The target is a helicase-like protein, possibly a single domain of it, with this sequence: MIDYGFIYALSNHSMPGLYKLGMTTRSPRQRAAELSRASGVPFEFQVEFYVEVRNPARVEALLHERFDACRENQAREFFRVDLLDVLDWLYERAESHFYGDNVIEAMEARRLAAIEAERAIACGGRLQ

The starting binder is a nanobody, numbered sequentially along its chain: QVQLQESGGGLVQAGGSLRLSCAASGSTSNIVQMGWYRQAPGKLRELVAAIDSNGTTKYADSVKGRFTISRDNAKNTVYLQMNSLKAEDTAVYYCNAKVKGLRNLKSYWGQGTQVTVSS

Predicted complex (target, then binder):
Amino acid sequence: MIDYGFIYALSNHSMPGLYKLGMTTRSPRQRAAELSRASGVPFEFQVEFYVEVRNPARVEALLHERFDACRENQAREFFRVDLLDVLDWLYERAESHFYGDNVIEAMEARRLAAIEAERAIACGGRLQ
Amino acid sequence: QVQLQESGGGLVQAGGSLRLSCAASGSTSNIVQMGWYRQAPGKLRELVAAIDSNGTTKYADSVKGRFTISRDNAKNTVYLQMNSLKAEDTAVYYCNAKVKGLRNLKSYWGQGTQVTVSS
Repeated sequence: MIDYGFIYALSNHSMPGLYKLGMTTRSPRQRAAELSRASGVPFEFQVEFYVEVRNPARVEALLHERFDACRENQAREFFRVDLLDVLDWLYERAESHFYGDNVIEAMEARRLAAIEAERAIACGGRLQ
Repeated sequence: QVQLQESGGGLVQAGGSLRLSCAASGSTSNIVQMGWYRQAPGKLRELVAAIDSNGTTKYADSVKGRFTISRDNAKNTVYLQMNSLKAEDTAVYYCNAKVKGLRNLKSYWGQGTQVTVSS
């Protein structure tokens, strides 16, 4: 049996640094809109990323277990986490990737920082 | 692997318009952003416009209000509508696709298309 859906990460300006990590078998954008209306929060949820996976309920459960130490509130699915760590964990499980601009910029910044660190090591014979 | 094919460049008078196209093929499911960069002689390559997987766009300040990026998801194709062209828009325009690898995004580039704006 093949069961496809999305793992998504949502942000909200009212809760800086916190991300809702969830799953849906429908559109992640529609899910964010539903949560914005239903929760009555002063700011709308923004989609930071979503990825398509098989067995989304199972992947969500594994994701929440993996990052449980980062969970802000046991009654909620909000995590104080680096989204790039979440995406790295999801990579092997993801069939497709959909990233917003903040994630793209963060990933590029991480790549540039790694290049700078590698250059410093490569010059170590002259600087060390 | 992703291959990018650009079209639509050329010579145009100042104040005129051009529309660039870039079609992506190959392993396109991991493309998270597509966009356009440009490089004028003696200058660094700079971002012109990009569109992400959510459809959110961004633009260089120098082109805001004049250029519009759009995407046809069914064709994996992005377009750059360039209006009110100025001499300073003269450059080689490169299509870019950012593709998710294991940890980082990999950039794939088109061969470039020349845009020349004459007075």

All structures and binding effects described here are predicted by computation, and none has been measured at the bench.

## Step 1: D52E and K58Q

Making D52E and K58Q together in CDR2 is predicted to be severely damaging relative to the starting design, our first reference. In that design the binder's Asp52 lies against target Gly100 and hydrogen-bonds to the backbone of target Asp101, while its Lys58 forms salt bridges with target Asp101 and Glu105. Glutamate pushes a negative charge further toward this acidic patch, and glutamine removes a compensating positive one. Either could be responsible, and the variant has no reliable binding position to inspect. Neither replacement is kept.

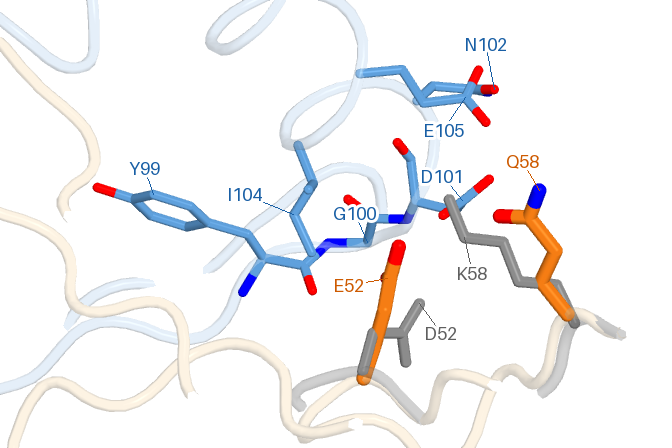
D52E and K58Q overlaid on the earlier pose near target Gly100, Asp101 and Glu105, with old side chains gray, new ones orange and target residues blue. Dashes in these pictures mark polar contacts in a single prediction; a bond that most other predictions lack is treated as absent in the text.

## Step 2: G55Q and K58S

The CDR2 pair G55Q and K58S scores far below the reference. The binder's Gly55 only grazes target Arg29, but glutamine needs room and may restrict the loop's backbone. Serine at 58 is short and neutral, so it cannot replace the lysine's salt bridges. The complex is too uncertain to separate these effects, and the reference stands.

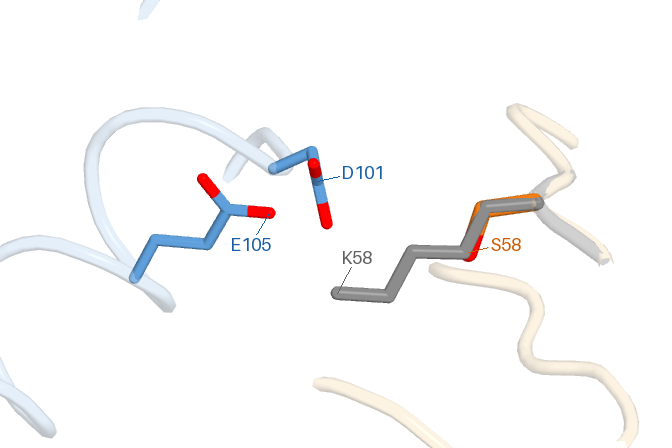
K58S superimposed on the earlier pose, beside target Asp101 and Glu105.

## Step 3: N30H and K58Y

With N30H in CDR1 and K58Y in CDR2, the modelled interaction gets much weaker. Histidine puts a ring where the binder's Asn30 rests against target His97, and tyrosine takes the charge away from position 58. No dependable pose emerges, and both are dropped. Every variant so far has lost Lys58, which suggests its charge matters, although each also carries a second replacement.

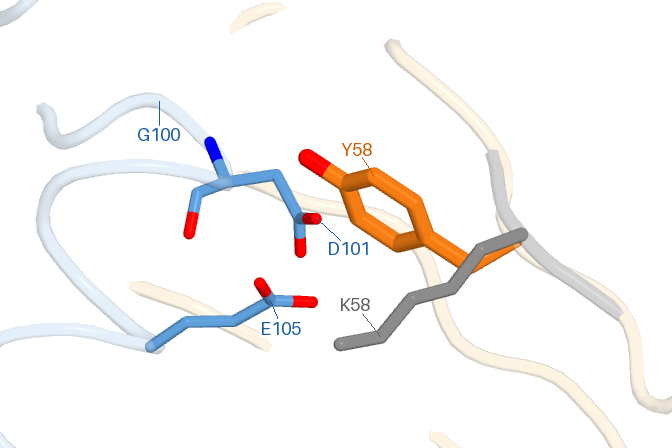
K58Y placed on the earlier pose, with target Gly100, Asp101 and Glu105.

## Step 4: N104I

N104I, in CDR3, is expected to reduce affinity sharply. The binder's Asn104 sits against target Arg111, on a helix, where a small polar amide is a reasonable neighbour. Isoleucine is hydrophobic and branches close to the backbone, so it may suit neither that charged surface nor the shape of the loop. This is inference, since the variant cannot be placed with confidence. Asn104 stays.

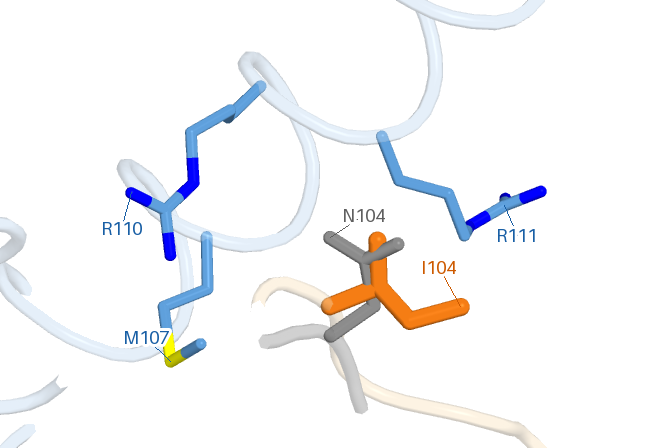
N104I beside target Met107, Arg110 and Arg111.

## Step 5: N30L and L102F

Combining N30L in CDR1 with L102F in CDR3 is predicted to be highly damaging. In the reference, the binder's Asn30 touches target His97 and its Leu102 leans on target Tyr91. Phenylalanine might in principle stack with that tyrosine, but a rigid ring is harder to accommodate than leucine. The prediction yields no trustworthy arrangement, and this step alone cannot assign the blame. The starting design remains the reference.

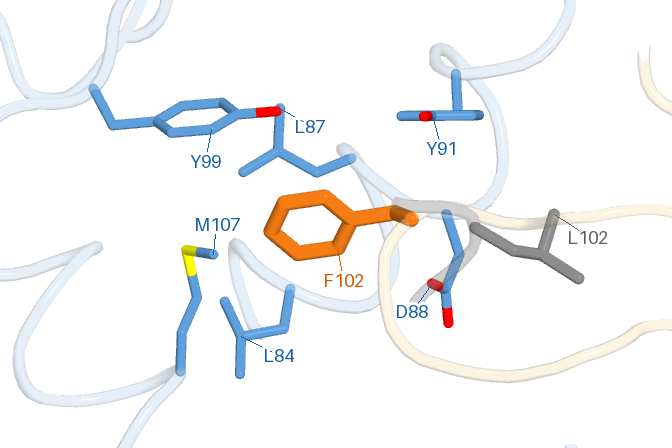
L102F among target Leu87, Asp88, Tyr91 and Tyr99.

## Step 6: D52Y

D52Y is expected to enhance affinity. Where the binder's aspartate met target Gly100 and the backbone of Asp101, the tyrosine spreads across target Phe98, Asp101 and Ile104 and hydrogen-bonds to Asp101. The likely benefit is that it covers hydrophobic surface and keeps a polar link while removing a negative charge from beside an acid.

Its neighbours adjust too. The binder's Ser53 gains a hydrogen bond to the backbone of target His97, and its Asn54 reaches target Phe98, although Lys58 no longer nestles against Asp101. This variant becomes the reference.

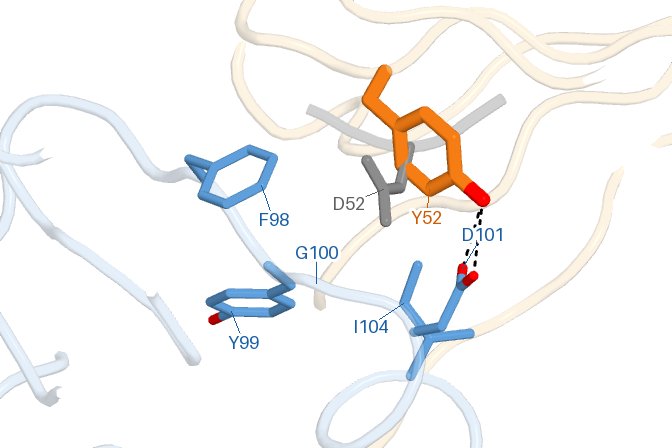
D52Y with target Phe98, Gly100, Asp101 and Ile104.

## Step 7: K100W

The CDR3 replacement K100W scores below the reference. The binder's Lys100 lies among target Tyr91, Tyr99 and Met107. Tryptophan keeps those partners, adds His97 and hydrogen-bonds to Tyr99, so the local contacts do not explain the result.

The cost may lie in the lost charge or in a shifted loop. The binder's Leu102 trades its packing against Tyr91 for a backbone hydrogen bond, and its Arg103 exchanges a hydrogen bond with target Arg110 for one with the backbone of Asp88. Tryptophan is not carried forward.

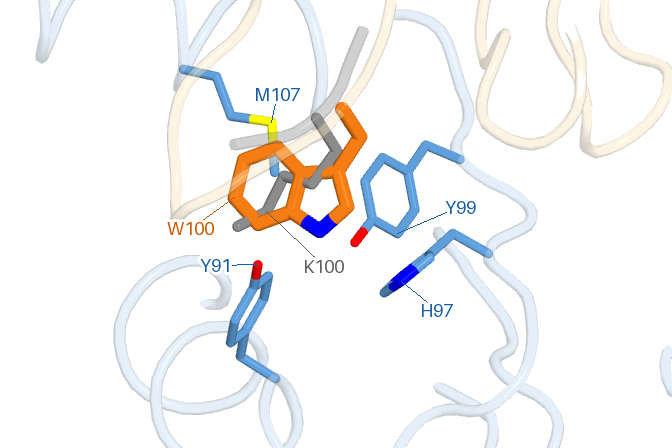
K100W among target Tyr91, His97, Tyr99 and Met107.

## Step 8: V32G

V32G in CDR1 makes the modelled interaction far weaker. The binder's Val32 rests on Tyr99, in the target's strand. Glycine removes that hydrophobic contact and loosens the backbone, and either effect could explain why the variant finds no well-defined position. Valine is retained.

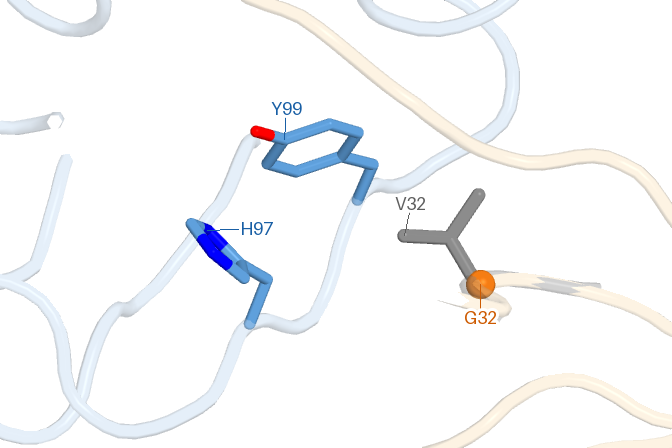
V32G overlaid on the earlier pose, next to target His97 and Tyr99.

## Step 9: G101T

G101T in CDR3 is predicted to be tolerated, scoring about level with the reference. The binder's glycine only brushes target Tyr91, and threonine does the same. There seems to be room for a small side chain here but little for it to do, so the reference keeps Gly101.

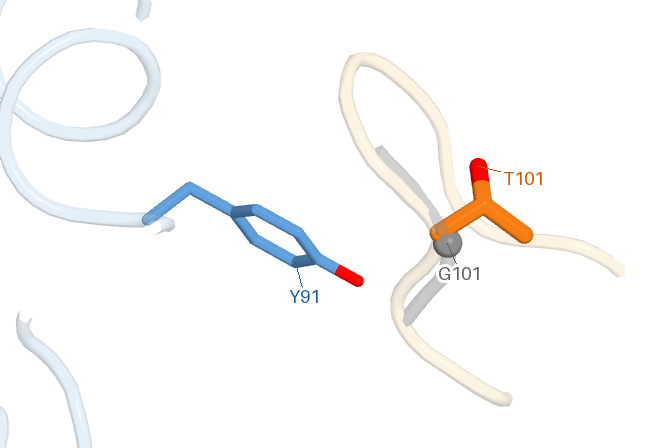
G101T near target Tyr91.

## Step 10: N54D

The CDR2 replacement N54D is predicted to be advantageous. The binder's Asn54 lies against target Phe98. Aspartate, nearly identical in shape, preserves that contact and adds a salt bridge to target Arg29 and a hydrogen bond to target Tyr50. The gain probably comes from supplying a complementary charge without asking for more space. Asp54 joins Tyr52 in the new reference.

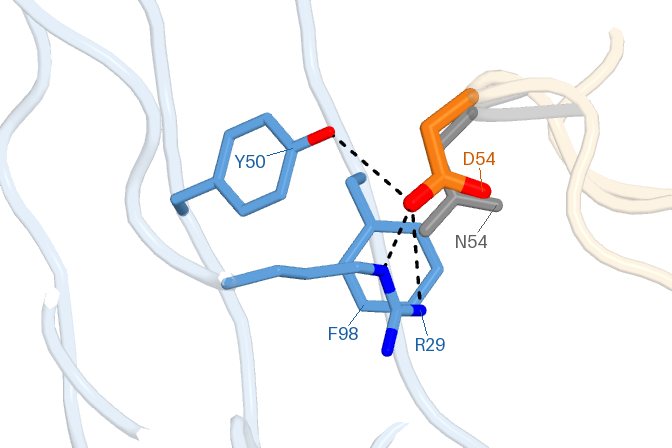
N54D with target Arg29, Tyr50 and Phe98.

## Step 11: Y52I

Y52I scores well below the reference, by a large margin. Isoleucine touches target Gly100, Asp101 and Ile104, but gives up the tyrosine's contact with Phe98 and its hydrogen bond to Asp101. Elsewhere, the binder's Asp54, Lys98 and Lys100 lose contact with target Phe98, Ile104 and His97 respectively, and new contacts from its Val32 and Ser53 do not appear to compensate. Hydrophobicity alone seems insufficient at 52, where the ring's reach and the hydroxyl probably both help. Tyr52 stays.

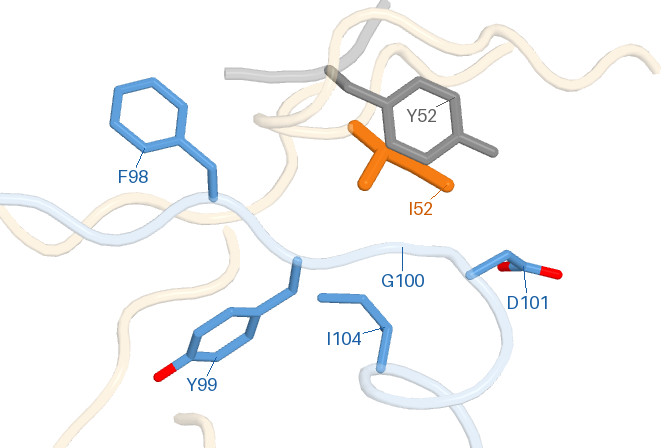
Y52I beside target Phe98, Gly100, Asp101 and Ile104.

## Step 12: K100R

With K100R, the modelled interaction gets stronger. The binder's lysine at this point touches target Tyr91, His97 and Tyr99. Arginine keeps both tyrosines, exchanges His97 for Met107, hydrogen-bonds to Tyr99 and forms a salt bridge with target Asp88, despite approaching the like-charged target Arg110. The binder's Asn30 also gains a hydrogen bond to His97.

Tryptophan bonded to Tyr99 as well, so that bond is unlikely to be the whole explanation. A flexible side chain with a flat, positive tip plausibly suits a site that is both aromatic and near an acid. Arg100 enters the reference.

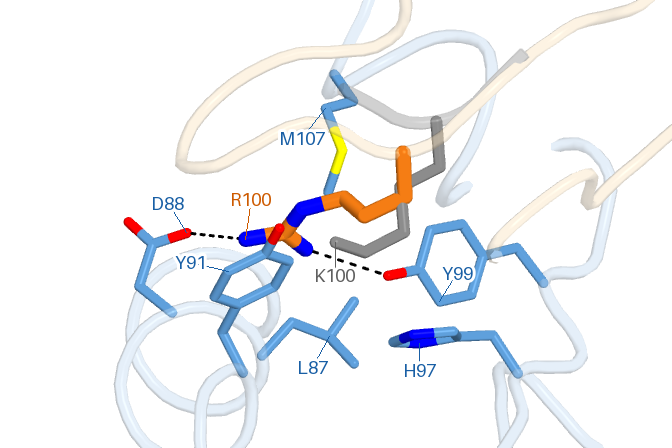
K100R among target Asp88, Tyr91, Tyr99 and Met107.

## Step 13: N30L

On its own, N30L leaves the predicted affinity essentially unchanged. Leucine loses the hydrogen bond from the binder's Asn30 to target His97 and makes only glancing contact, so that bond appears dispensable. This points toward L102F as the problem in step 5, although the surrounding sequence has since changed. The reference keeps Asn30.

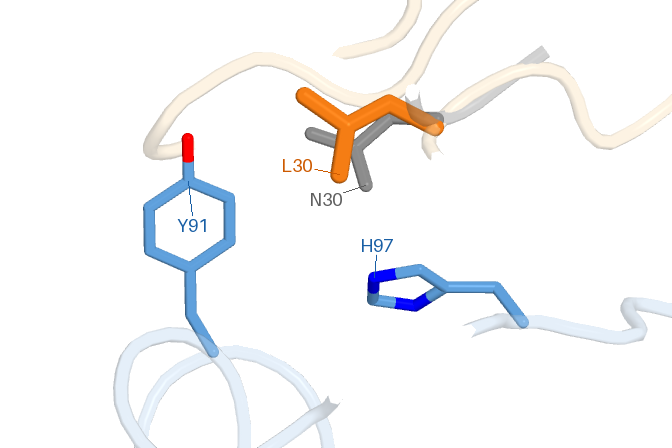
N30L near target Tyr91 and His97.

## Step 14: S29K and L102R

S29K in CDR1 together with L102R in CDR3 scores above the reference. The binder's Ser29 has no persistent target contact, whereas Lys29 hydrogen-bonds to target His97 through its own backbone. Arg102 preserves the leucine's contact with target Tyr91, forms salt bridges with target Asp88 and Glu92, and hydrogen-bonds to the Asp88 backbone.

Around them, the binder's Arg103 settles against target Leu84 and Asp85. Its Arg100 gains His97 but loses Met107 and the Asp88 salt bridge, and its Asn30 loses the bond to His97. Charge pairing along this acidic helix is an attractive explanation, but neither replacement is tested alone. Both are carried forward.

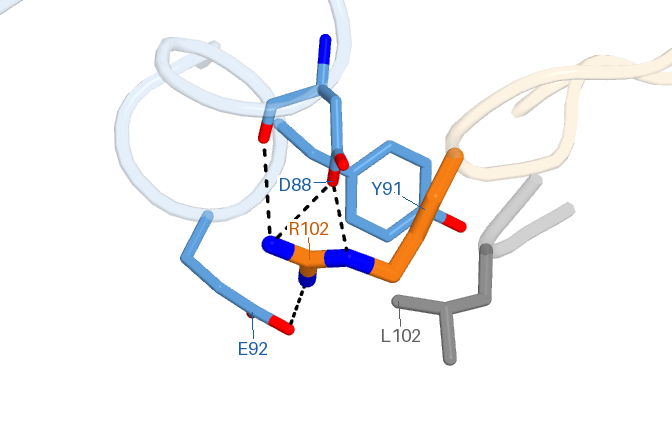
L102R with target Asp88, Tyr91 and Glu92.

## Step 15: L105M

L105M in CDR3 is expected to reduce affinity. The binder's Leu105 fits against target Ile104, Met107 and Glu108, and methionine keeps these while extending to Tyr99. The binder's Arg100 regains Met107, and its Arg103 makes a backbone hydrogen bond to target Arg110. However, Arg102 loses its salt bridge and hydrogen bond to target Asp88, and Lys29 loses its bond to target His97. The longer side chain may nudge the loops away from better interactions, and leucine is kept.

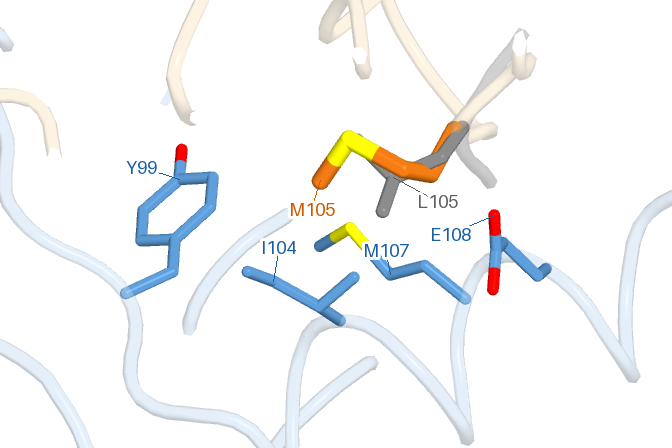
L105M against target Tyr99, Ile104, Met107 and Glu108.

## The final design and what the target favors

The best design is the one from step 14, carrying S29K, D52Y, N54D, K100R and L102R. It scores far above the start, with a confidently predicted interface: QVQLQESGGGLVQAGGSLRLSCAASGSTKNIVQMGWYRQAPGKLRELVAAIYSDGTTKYADSVKGRFTISRDNAKNTVYLQMNSLKAEDTAVYYCNAKVRGRRNLKSYWGQGTQVTVSS

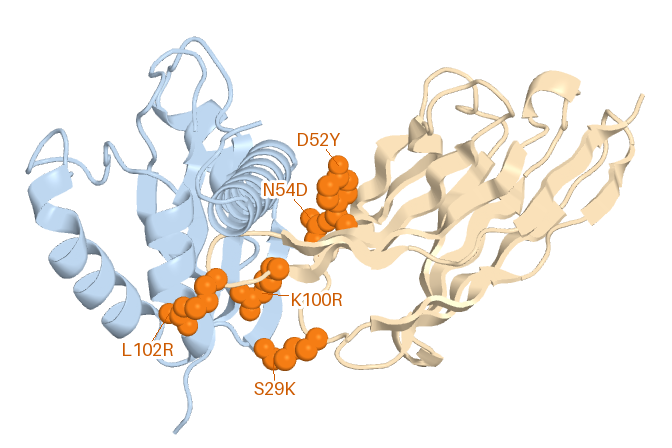
The whole final complex, with the target pale blue, the binder pale orange and side chains that differ from the start as orange spheres.

The predictions favor a binder that covers the target's hydrophobic surface around Phe98, Tyr99 and Ile104 and matches the charges at its edges. On the binder, that means valine at 32, leucine at 105 and tyrosine at 52, whose ring and hydroxyl serve both surfaces. An aspartate at 54 complements target Arg29, and Lys58, paired with target Asp101, is worth preserving, though it is never replaced in isolation.

In CDR3, the predictions favor arginine at 100, among target Tyr91, His97 and Tyr99. The final design also sets Arg102 and Arg103 against the acidic helix bearing target Asp85, Asp88 and Glu92, and Lys98 against target Glu108. Binder position 104 does better with a small polar asparagine beside target Arg111, while positions 30 and 101 each tolerate a replacement without predicted gain.

The changes to avoid are glycine at 32, isoleucine at 52 or 104, tryptophan at 100, methionine at 105 and probably phenylalanine at 102. As the tryptophan and methionine show, extra contacts at one position can still accompany weaker predicted binding when neighbouring interactions shift.